Biochemist: This site on a predicted thioesterase from Prochlorococcus mixes hydrophobic strand and loop residues with charged ones, several of them arginines. How does a helical minibinder cover the greasy parts while accommodating those charges?

The target sequence: MVFKGEQLKPWVLKKIVLPQHTDHAGVMWHGSYFNWLEEGRINALSKVGLSYAELSKQGLEIPVFHLQIKYISPLYHGDEVLMESRVLTKKGIRWPWKTIFLKDQNQLSAEANIELVLVKRDQKGIRLLRNYPQKIEVAFSNLQKGSS

The starting binder: HRRISREELEEFRRLAEEYLDAARRGEPPSAGLIDELERAVEEAKAASASDEDEEELFDQAEVAILSYRNGFRDLANLAMRAFRDKAERMLRRS

This is the structural model for those sequences.
């Protein structure tokens, strides 16, 4: 099996824009993007064994501290949207994610850059973790390898 | 490039504590505090020798500053406490 040149398959979420996702003009509003981004992260995390509920039982949380969305073309009621998410290499305590929104599976409509941190809460207090526990490090490595 | 000085760490702890004191009172930090912290951190980071403890300290500061400016108040408070605690640990070691 050839590793060099291995293509990373993104984490995928398929959505359809419904009236509840839109403003009065039928255009998807910014809050819907935030909700879909969170859904995509939850889905990817669950597939690598890191549900938010399980993390919380261990005193762990993965808050977003920075989110930037570039809106390239609007999404309208009825549009079919493919979200592709890729988890990038950790930068210190920061874990970058990129998600693109593809209208009709090939037309770039939006790009999101997201930065997450891992927070541990225990009797010693609250800490931002630079070095993840082994189970979590393995799971995030699997996130970086993509959905295959 | 050089190790972060004791004086720089003391300043970080002081600025972080000032922020945390205001937060405990449910008040915003004094005007300019976040800008002052950012400048102090940027100056120290520019001189840094890429020490692991210093990198973690700077990352925590960046999360605190960005979280505050982006309106994520709870995360900003949490990151500021982590930043203050890290600075204190580094001071005890120095």
């Amino acid at each position: 099996m050839v590793f060099k040149g291995e293509q990373l398959k993104p984490w995928v979420l398929k959505k359809i824009v419904l009236p509840q996702h839109t403003d009065h003009a039928g255009v998807m509003w910014h809050g819907s993007y935030f909700n879909w981004l969170e859904e995509g992260r939850i889905n990817a995390l669950s597939k690598v064994g890191l549900s938010y509920a399980e993390l919380s039982k261990q005193g762990l949380e993965i808050p977003v501290f920075h989110l930037q969305i570039k809106y390239i073309s609007p999404l309208y009621h009825g549009d079919e949207v493919l979200m592709e998410s890729r988890v990038l290499t950790k930068k210190g305590i920061r874990w970058p994610w990129k998600t693109i929104f593809l209208k009709d599976q090939n037309q770039l409509s939006a790009e999101a850059n997201i930065e997450l941190v891992l927070v541990k809460r225990d009797q010693k207090g609250i800490r931002l973790l630079r070095n993840y526990p082994q189970k979590i490090e393995v799971a995030f490595s699997n996130l970086q390898k993509g959905s295959s | 490039h050089r190790r972060i000085s004791r004086e720089e760490l003391e300043e970080f702890r002081r600025l972080a504590e000032e922020y945390l004191d205001a937060a405990r009172r449910g008040e915003p930090p004094s005007a300019g505090l976040i800008d002052e912290l950012e400048r102090a951190v940027e100056e120290a980071k520019a001189a840094s020798a890429s020490d692991e403890d210093e990198e973690e300290l700077f990352d925590q500061a960046e999360v605190a500053i960005l979280s505050y400016r982006n309106g994520f108040r709870d995360l900003a408070n949490l990151a500021m406490r982590a930043f203050r605690d890290k600075a204190e640990r580094m001071l005890r070691r120095s």

Structural biologist: It begins with helix 3 against the target's Phe65, Ile93 and Leu128, offering carboxylates to Arg94 and Arg130, while helix 4 reaches the target's Pro63, Val119 and Ile126. Every structure and binding outcome here is computed, not measured. Each step swaps binder residues in the working design, the best one so far.

Biochemist: What comes of Glu56 to Phe with Leu75 to Val?

Structural biologist: Predicted affinity increases, and both swaps stay. Glu56 lay against the target's Arg130; the phenyl ring also covers Ile93, plausibly burying more hydrophobic surface. Val75 keeps leucine's contacts with the target's Pro63 and Phe65, and the binder's Asp53 gains a salt bridge to Arg130. Neither swap can be credited alone.

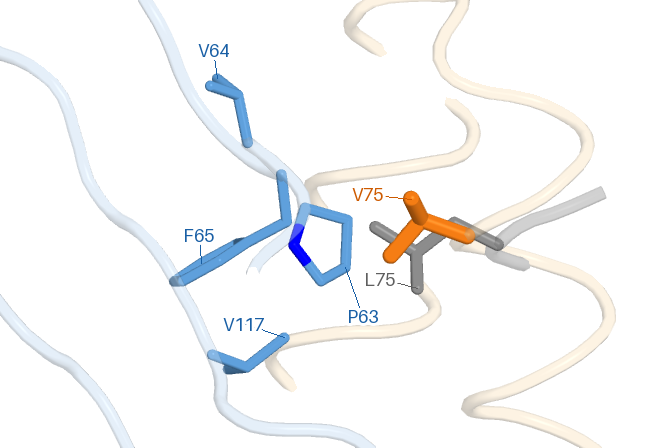
Leu75 to Val near the target's Pro63 and Phe65, with the old side chain gray, the new one orange and target residues blue. Only one of the repeated predictions is pictured each time, with dashes for its possible hydrogen bonds; the text counts only contacts that most of the models share.

Biochemist: And Val63 to Ile with Ser67 to Phe?

Structural biologist: The pair is computed to be strongly unfavorable, with no reliable placement of the binder. Val63 nestles among the target's Phe65, Ile93 and Val117, and Ser67 grazes Phe65. Enlarging both may overcrowd that surface.

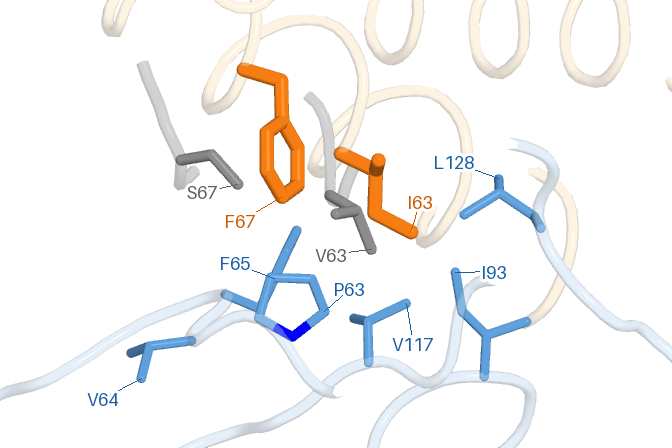
Val63 to Ile and Ser67 to Phe, with the target's Phe65, Ile93 and Val117.

Biochemist: What about Leu78 to Ile by itself?

Structural biologist: Predicted affinity increases, so Ile78 joins the working design. Both isomers rest on the target's Val119 and Ile126. Branching nearer the backbone may fit better, but the contacts don't explain the gain.

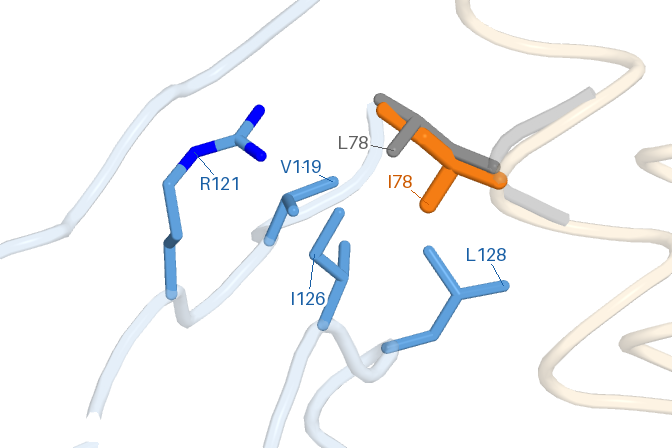
Leu78 to Ile beside the target's Val119 and Ile126.

Biochemist: How does Glu52 to Gly fare?

Structural biologist: It is computed to be unfavorable, and Glu52 remains. The glutamate only brushes the target's Arg130, and glycine gains a backbone hydrogen bond there, but the binder's Asn70 loses its hold on the target's His66 and Leu67. Glycine might loosen helix 3.

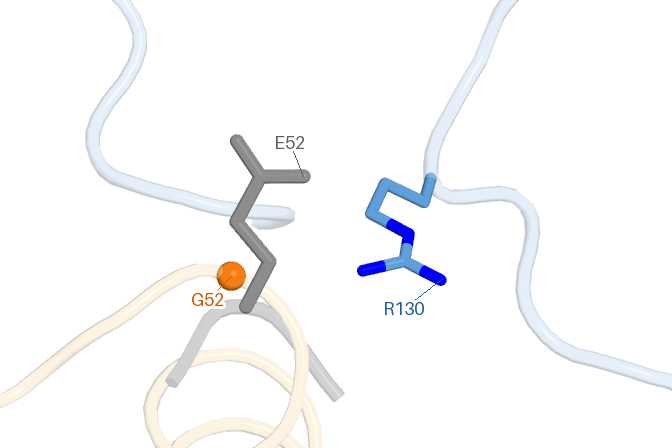
Glu52 to Gly near the target's Arg130.

Biochemist: Suppose we take Phe56 to Ala and Glu62 to Ile.

Structural biologist: Predicted affinity decreases sharply, and both are dropped. Alanine gives up the ring's contact with the target's Ile93 and scarcely reaches Arg130. Ile62 touches the target's Arg94 but cannot replace glutamate's salt bridge, and the binder's Asp53 loses its bridge to Arg130. Lost burial and lost charge pairing could both contribute.

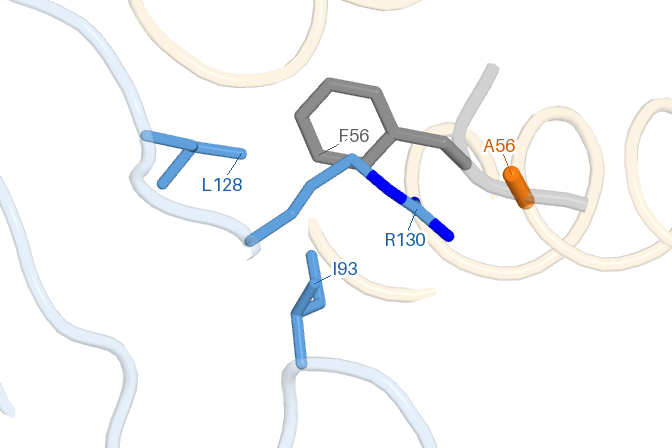
Phe56 to Ala among the target's Ile93, Leu128 and Arg130.

Biochemist: Take Asp59 to Gln, Leu66 to Arg and Val75 to Ala together.

Structural biologist: That is computed to be very unfavorable, leaving no trustworthy complex and the working design unchanged. Asp59 meets the target's Ile93, Leu66 its Phe65, and Val75 both Pro63 and Phe65. Adding charge at one hydrophobic contact while shrinking another may be too much.

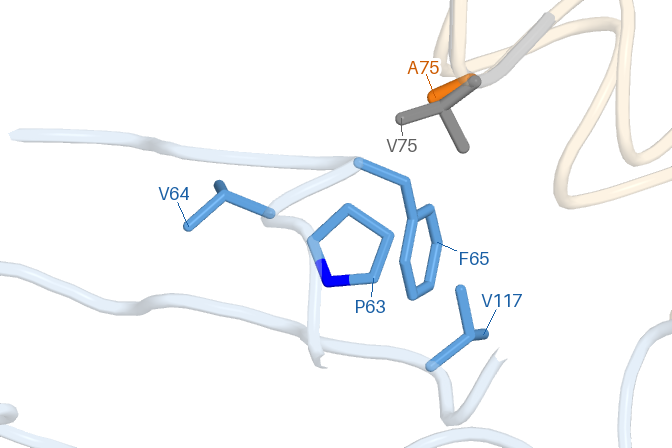
Val75 to Ala, laid onto the earlier design's pose, by the target's Pro63 and Phe65.

Biochemist: What happens with Asp53 to Glu and Ile78 to Lys?

Structural biologist: A large decrease in predicted affinity rules them out, and the binding mode becomes uncertain. Glutamate retains the charge that Asp53 pairs with the target's Arg130. Lysine seems the likelier culprit, since it brings a charge to the target's nonpolar Val119 and Ile126.

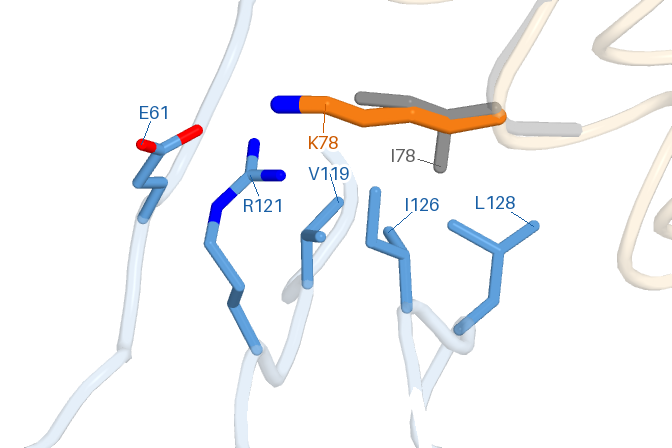
Ile78 to Lys, overlaid on the earlier design's pose, with the target's Val119, Arg121 and Ile126.

Biochemist: And Asp59 to Ser with Ser67 to Met?

Structural biologist: These are computed to be highly unfavorable, with no dependable docking, so neither stays. Serine removes a carboxylate beside the target's Ile93, in an arginine-rich neighborhood. Methionine adds bulk where Ser67 just skims the target's Phe65, so crowding is again possible.

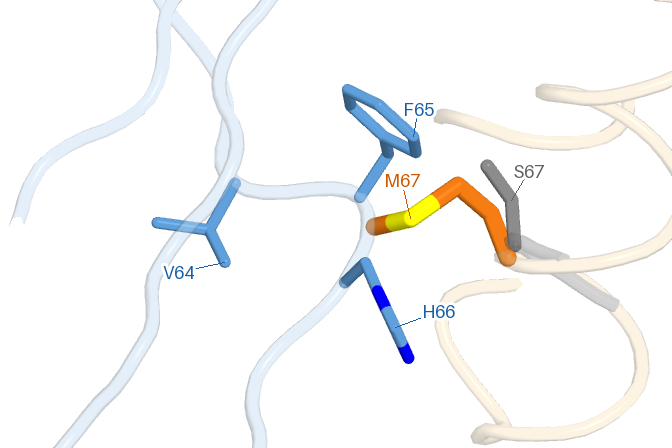
Ser67 to Met, placed on the earlier design's pose, near the target's Val64, Phe65 and His66.

Biochemist: What if Phe56 goes to Glu and Asp59 to Asn?

Structural biologist: Predicted affinity decreases steeply, no convincing arrangement emerges, and the pair is discarded. Both original residues touch the target's Ile93. Glu56 was tolerated in the starting binder, so losing the charge at 59, or the combination, may be what matters.

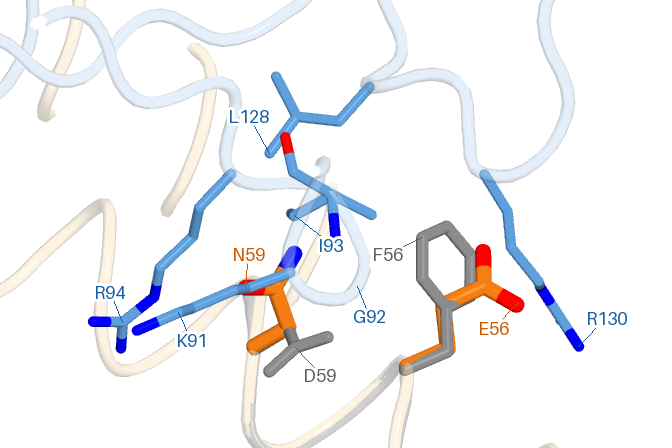
Asp59 to Asn and Phe56 to Glu, set on the earlier design's pose, with the target's Ile93, Arg94 and Arg130.

Biochemist: How about Gln60 to Ser with Asp74 to Arg?

Structural biologist: This step is computed to be favorable, and both carry forward. Gln60 leaned on the target's Leu128; serine largely withdraws, while the binder's Phe56 and Ala82 now meet that leucine. Asp74 had no lasting partner, whereas arginine forms a salt bridge with the target's Glu61, despite approaching Arg121. Either change might outweigh the contacts that the binder's Asn70 loses.

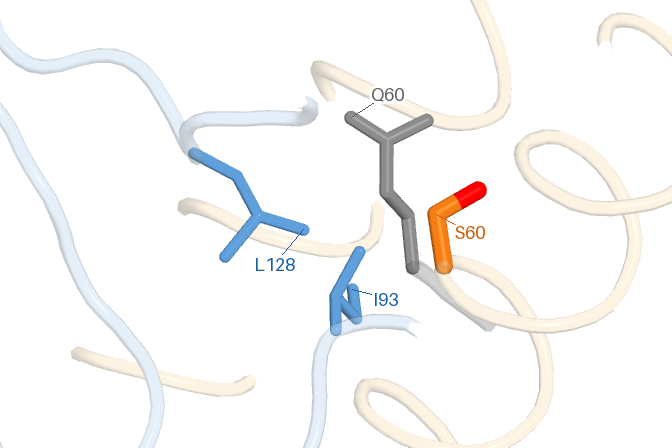
Gln60 to Ser beside the target's Ile93 and Leu128.

Biochemist: Consider Phe56 to Tyr with Arg81 to Tyr.

Structural biologist: Predicted affinity decreases, so the working design stands. Tyr56 keeps the target's Ile93 and Leu128 and hydrogen-bonds to the Leu128 backbone, but leaves Arg130, as does the binder's Asp53. Tyr81 loses arginine's hydrogen bond to the target's Ile126 backbone. The new bond apparently doesn't repay those losses.

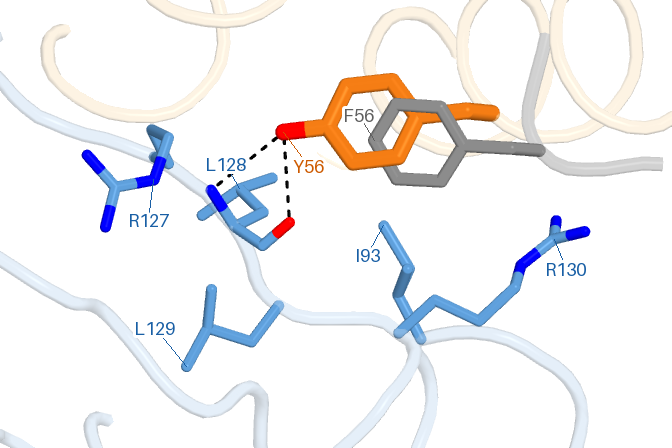
Phe56 to Tyr with the target's Ile93, Leu128 and Arg130.

Biochemist: And Ser60 to Gln with Val75 to Ala?

Structural biologist: They are computed to be severely unfavorable and are rejected; the binder finds no credible position. Ser60 lightly touches the target's Ile93 and Leu128, and earlier designs accommodated glutamine there. Suspicion therefore falls on alanine, perhaps too short to cover the target's Pro63 and Phe65 as valine does.

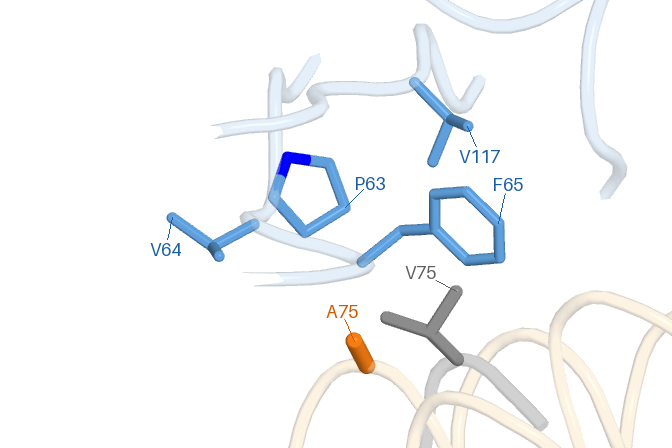
Val75 to Ala with the target's Pro63, Val64, Phe65 and Val117.

Biochemist: What does Val75 to Trp do alongside Arg81 to Asp?

Structural biologist: Predicted affinity decreases greatly, and neither is kept. Tryptophan retains the target's Pro63 but trades Phe65 for Val119, while Asp81 loses the bond to its Ile126 backbone. The binder's Arg74 also parts from the target's Glu61, and Ile78 from Leu128, suggesting that helix 4 is disturbed.

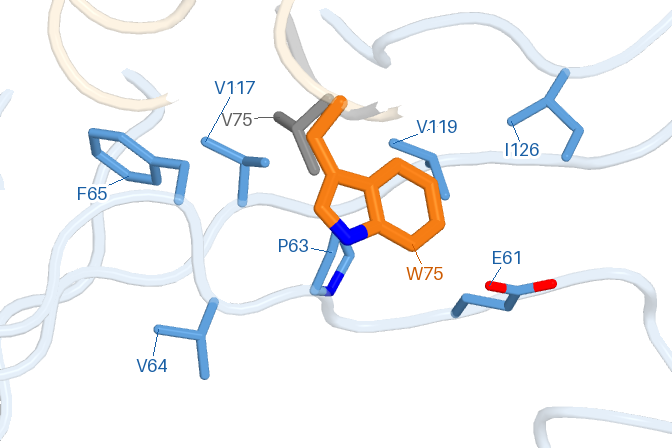
Val75 to Trp among the target's Pro63, Phe65 and Val119.

Biochemist: What about Phe56 to Arg with Ser60 to Asn?

Structural biologist: The combination is computed to be unfavorable and is set aside. Arg56 abandons the target's Ile93 and Leu128 and, despite a backbone hydrogen bond, puts like charge beside Arg130. That target arginine gains bonds to the binder's Asn60 and Asp59 but loses those to Glu52 and Asp53. Rearranged polar bonds seem a poor substitute for the ring.

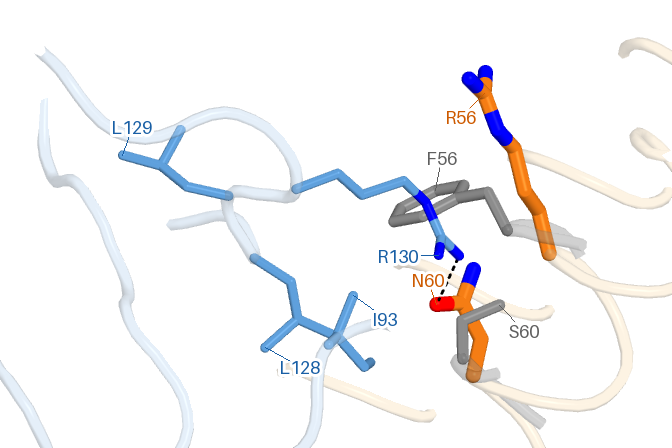
Phe56 to Arg and Ser60 to Asn near the target's Ile93, Leu128 and Arg130.

Biochemist: Now Glu52 to Pro, Glu62 to Asp and Val63 to Ala?

Structural biologist: Predicted affinity decreases substantially, so all are left behind. Pro52 keeps a backbone hydrogen bond to the target's Arg130 but forfeits the salt bridge Glu52 now makes. Asp62 still pairs with the target's Arg94. Ala63 holds only the target's Phe65, whereas valine also reaches Ile93, Arg94 and Val117, so it may leave a cavity.

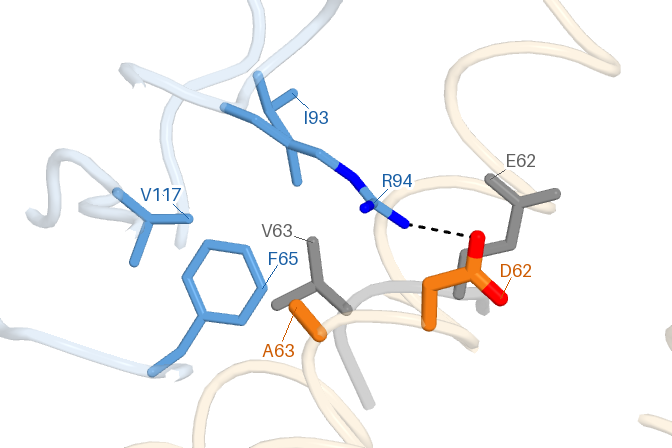
Val63 to Ala and Glu62 to Asp with the target's Phe65, Ile93, Arg94 and Val117.

Biochemist: And Leu66 to Thr, Ser67 to Ala and Asn70 to Glu?

Structural biologist: Together they are computed to be favorable and enter the working design. Thr66 adds the target's His66 to leucine's Phe65 contact, and Ala67 settles against Phe65, which serine only grazed. Where Asn70 made glancing contacts, Glu70 hydrogen-bonds to the target's His66 and Leu67 backbone, plausibly anchoring the strand edge. The binder's Asp59 gains a bridge to the target's Arg94, though Val75 leaves Phe65. The credit can't be divided.

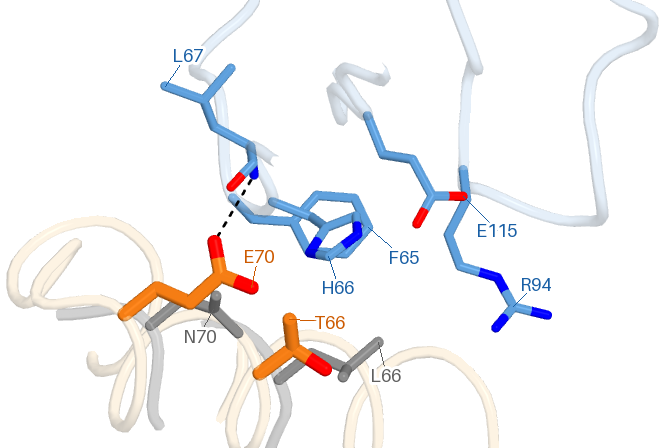
Asn70 to Glu and Leu66 to Thr along the target's Phe65, His66 and Leu67.

Biochemist: What follows from Glu62 to Asp with Ala82 to Thr?

Structural biologist: Predicted affinity is essentially unchanged, so the working design stays. Either acid pairs with the target's Arg94. Threonine keeps alanine's contact with the target's Leu128 and adds a hydrogen bond to its backbone, but the binder's Glu52 lets go of Arg130. These effects may cancel.

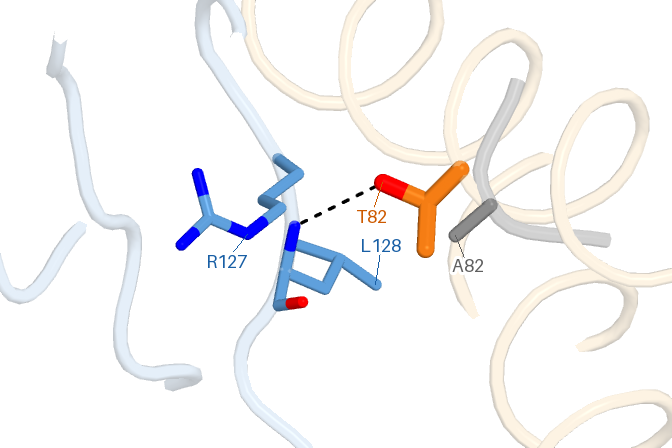
Ala82 to Thr beside the target's Arg127 and Leu128.

Biochemist: Which design comes out best overall?

Structural biologist: The one carrying Phe56, Ser60, Thr66, Ala67, Glu70, Arg74, Val75 and Ile78. Its predicted affinity is far above the starting binder's, and its interface is modelled with confidence.

Its sequence: HRRISREELEEFRRLAEEYLDAARRGEPPSAGLIDELERAVEEAKAASASDEDEEFLFDSAEVAITAYREGFRRVANIAMRAFRDKAERMLRRS

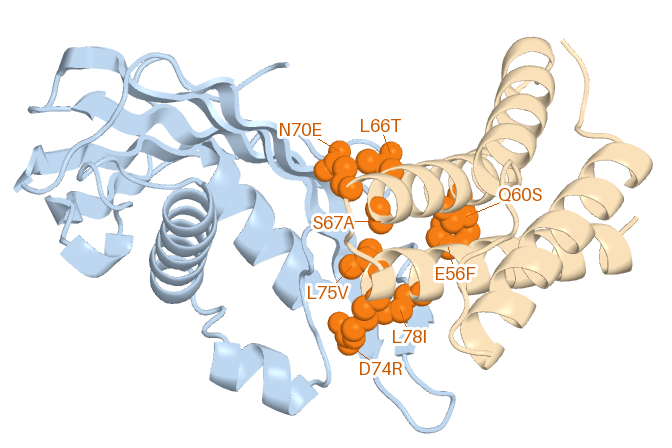
The whole final complex, with the target pale blue, the binder pale orange and side chains that differ from the start as orange spheres.

Biochemist: So what does this target want from a binder?

Structural biologist: The predictions favor well-sized hydrophobic side chains in the middle: Phe56 over the target's Ile93 and Leu128, Val63 and a small Ala67 against its Phe65, Val75 on its Pro63, and Ile78 on its Val119 and Ile126. The binder's Phe72, never swapped, covers the target's Phe34 and the stretch from Val64 to Leu67.

Around these, they favor acids at binder positions 52 and 53 for the target's Arg130, and at 59 and 62 for Arg94. Thr66 and Glu70 meet the target's His66, Arg74 its Glu61, and Arg81 its Ile126 backbone, while a small Ser60 leaves room near Leu128.

They disfavor glycine at 52 and designs that lose the ring at 56 or the charge at 59, resize Val63, put bulk at 67, alanine or tryptophan at 75, or charge at 78. Most of those warnings come from combined swaps, so the blame on any one position remains an inference.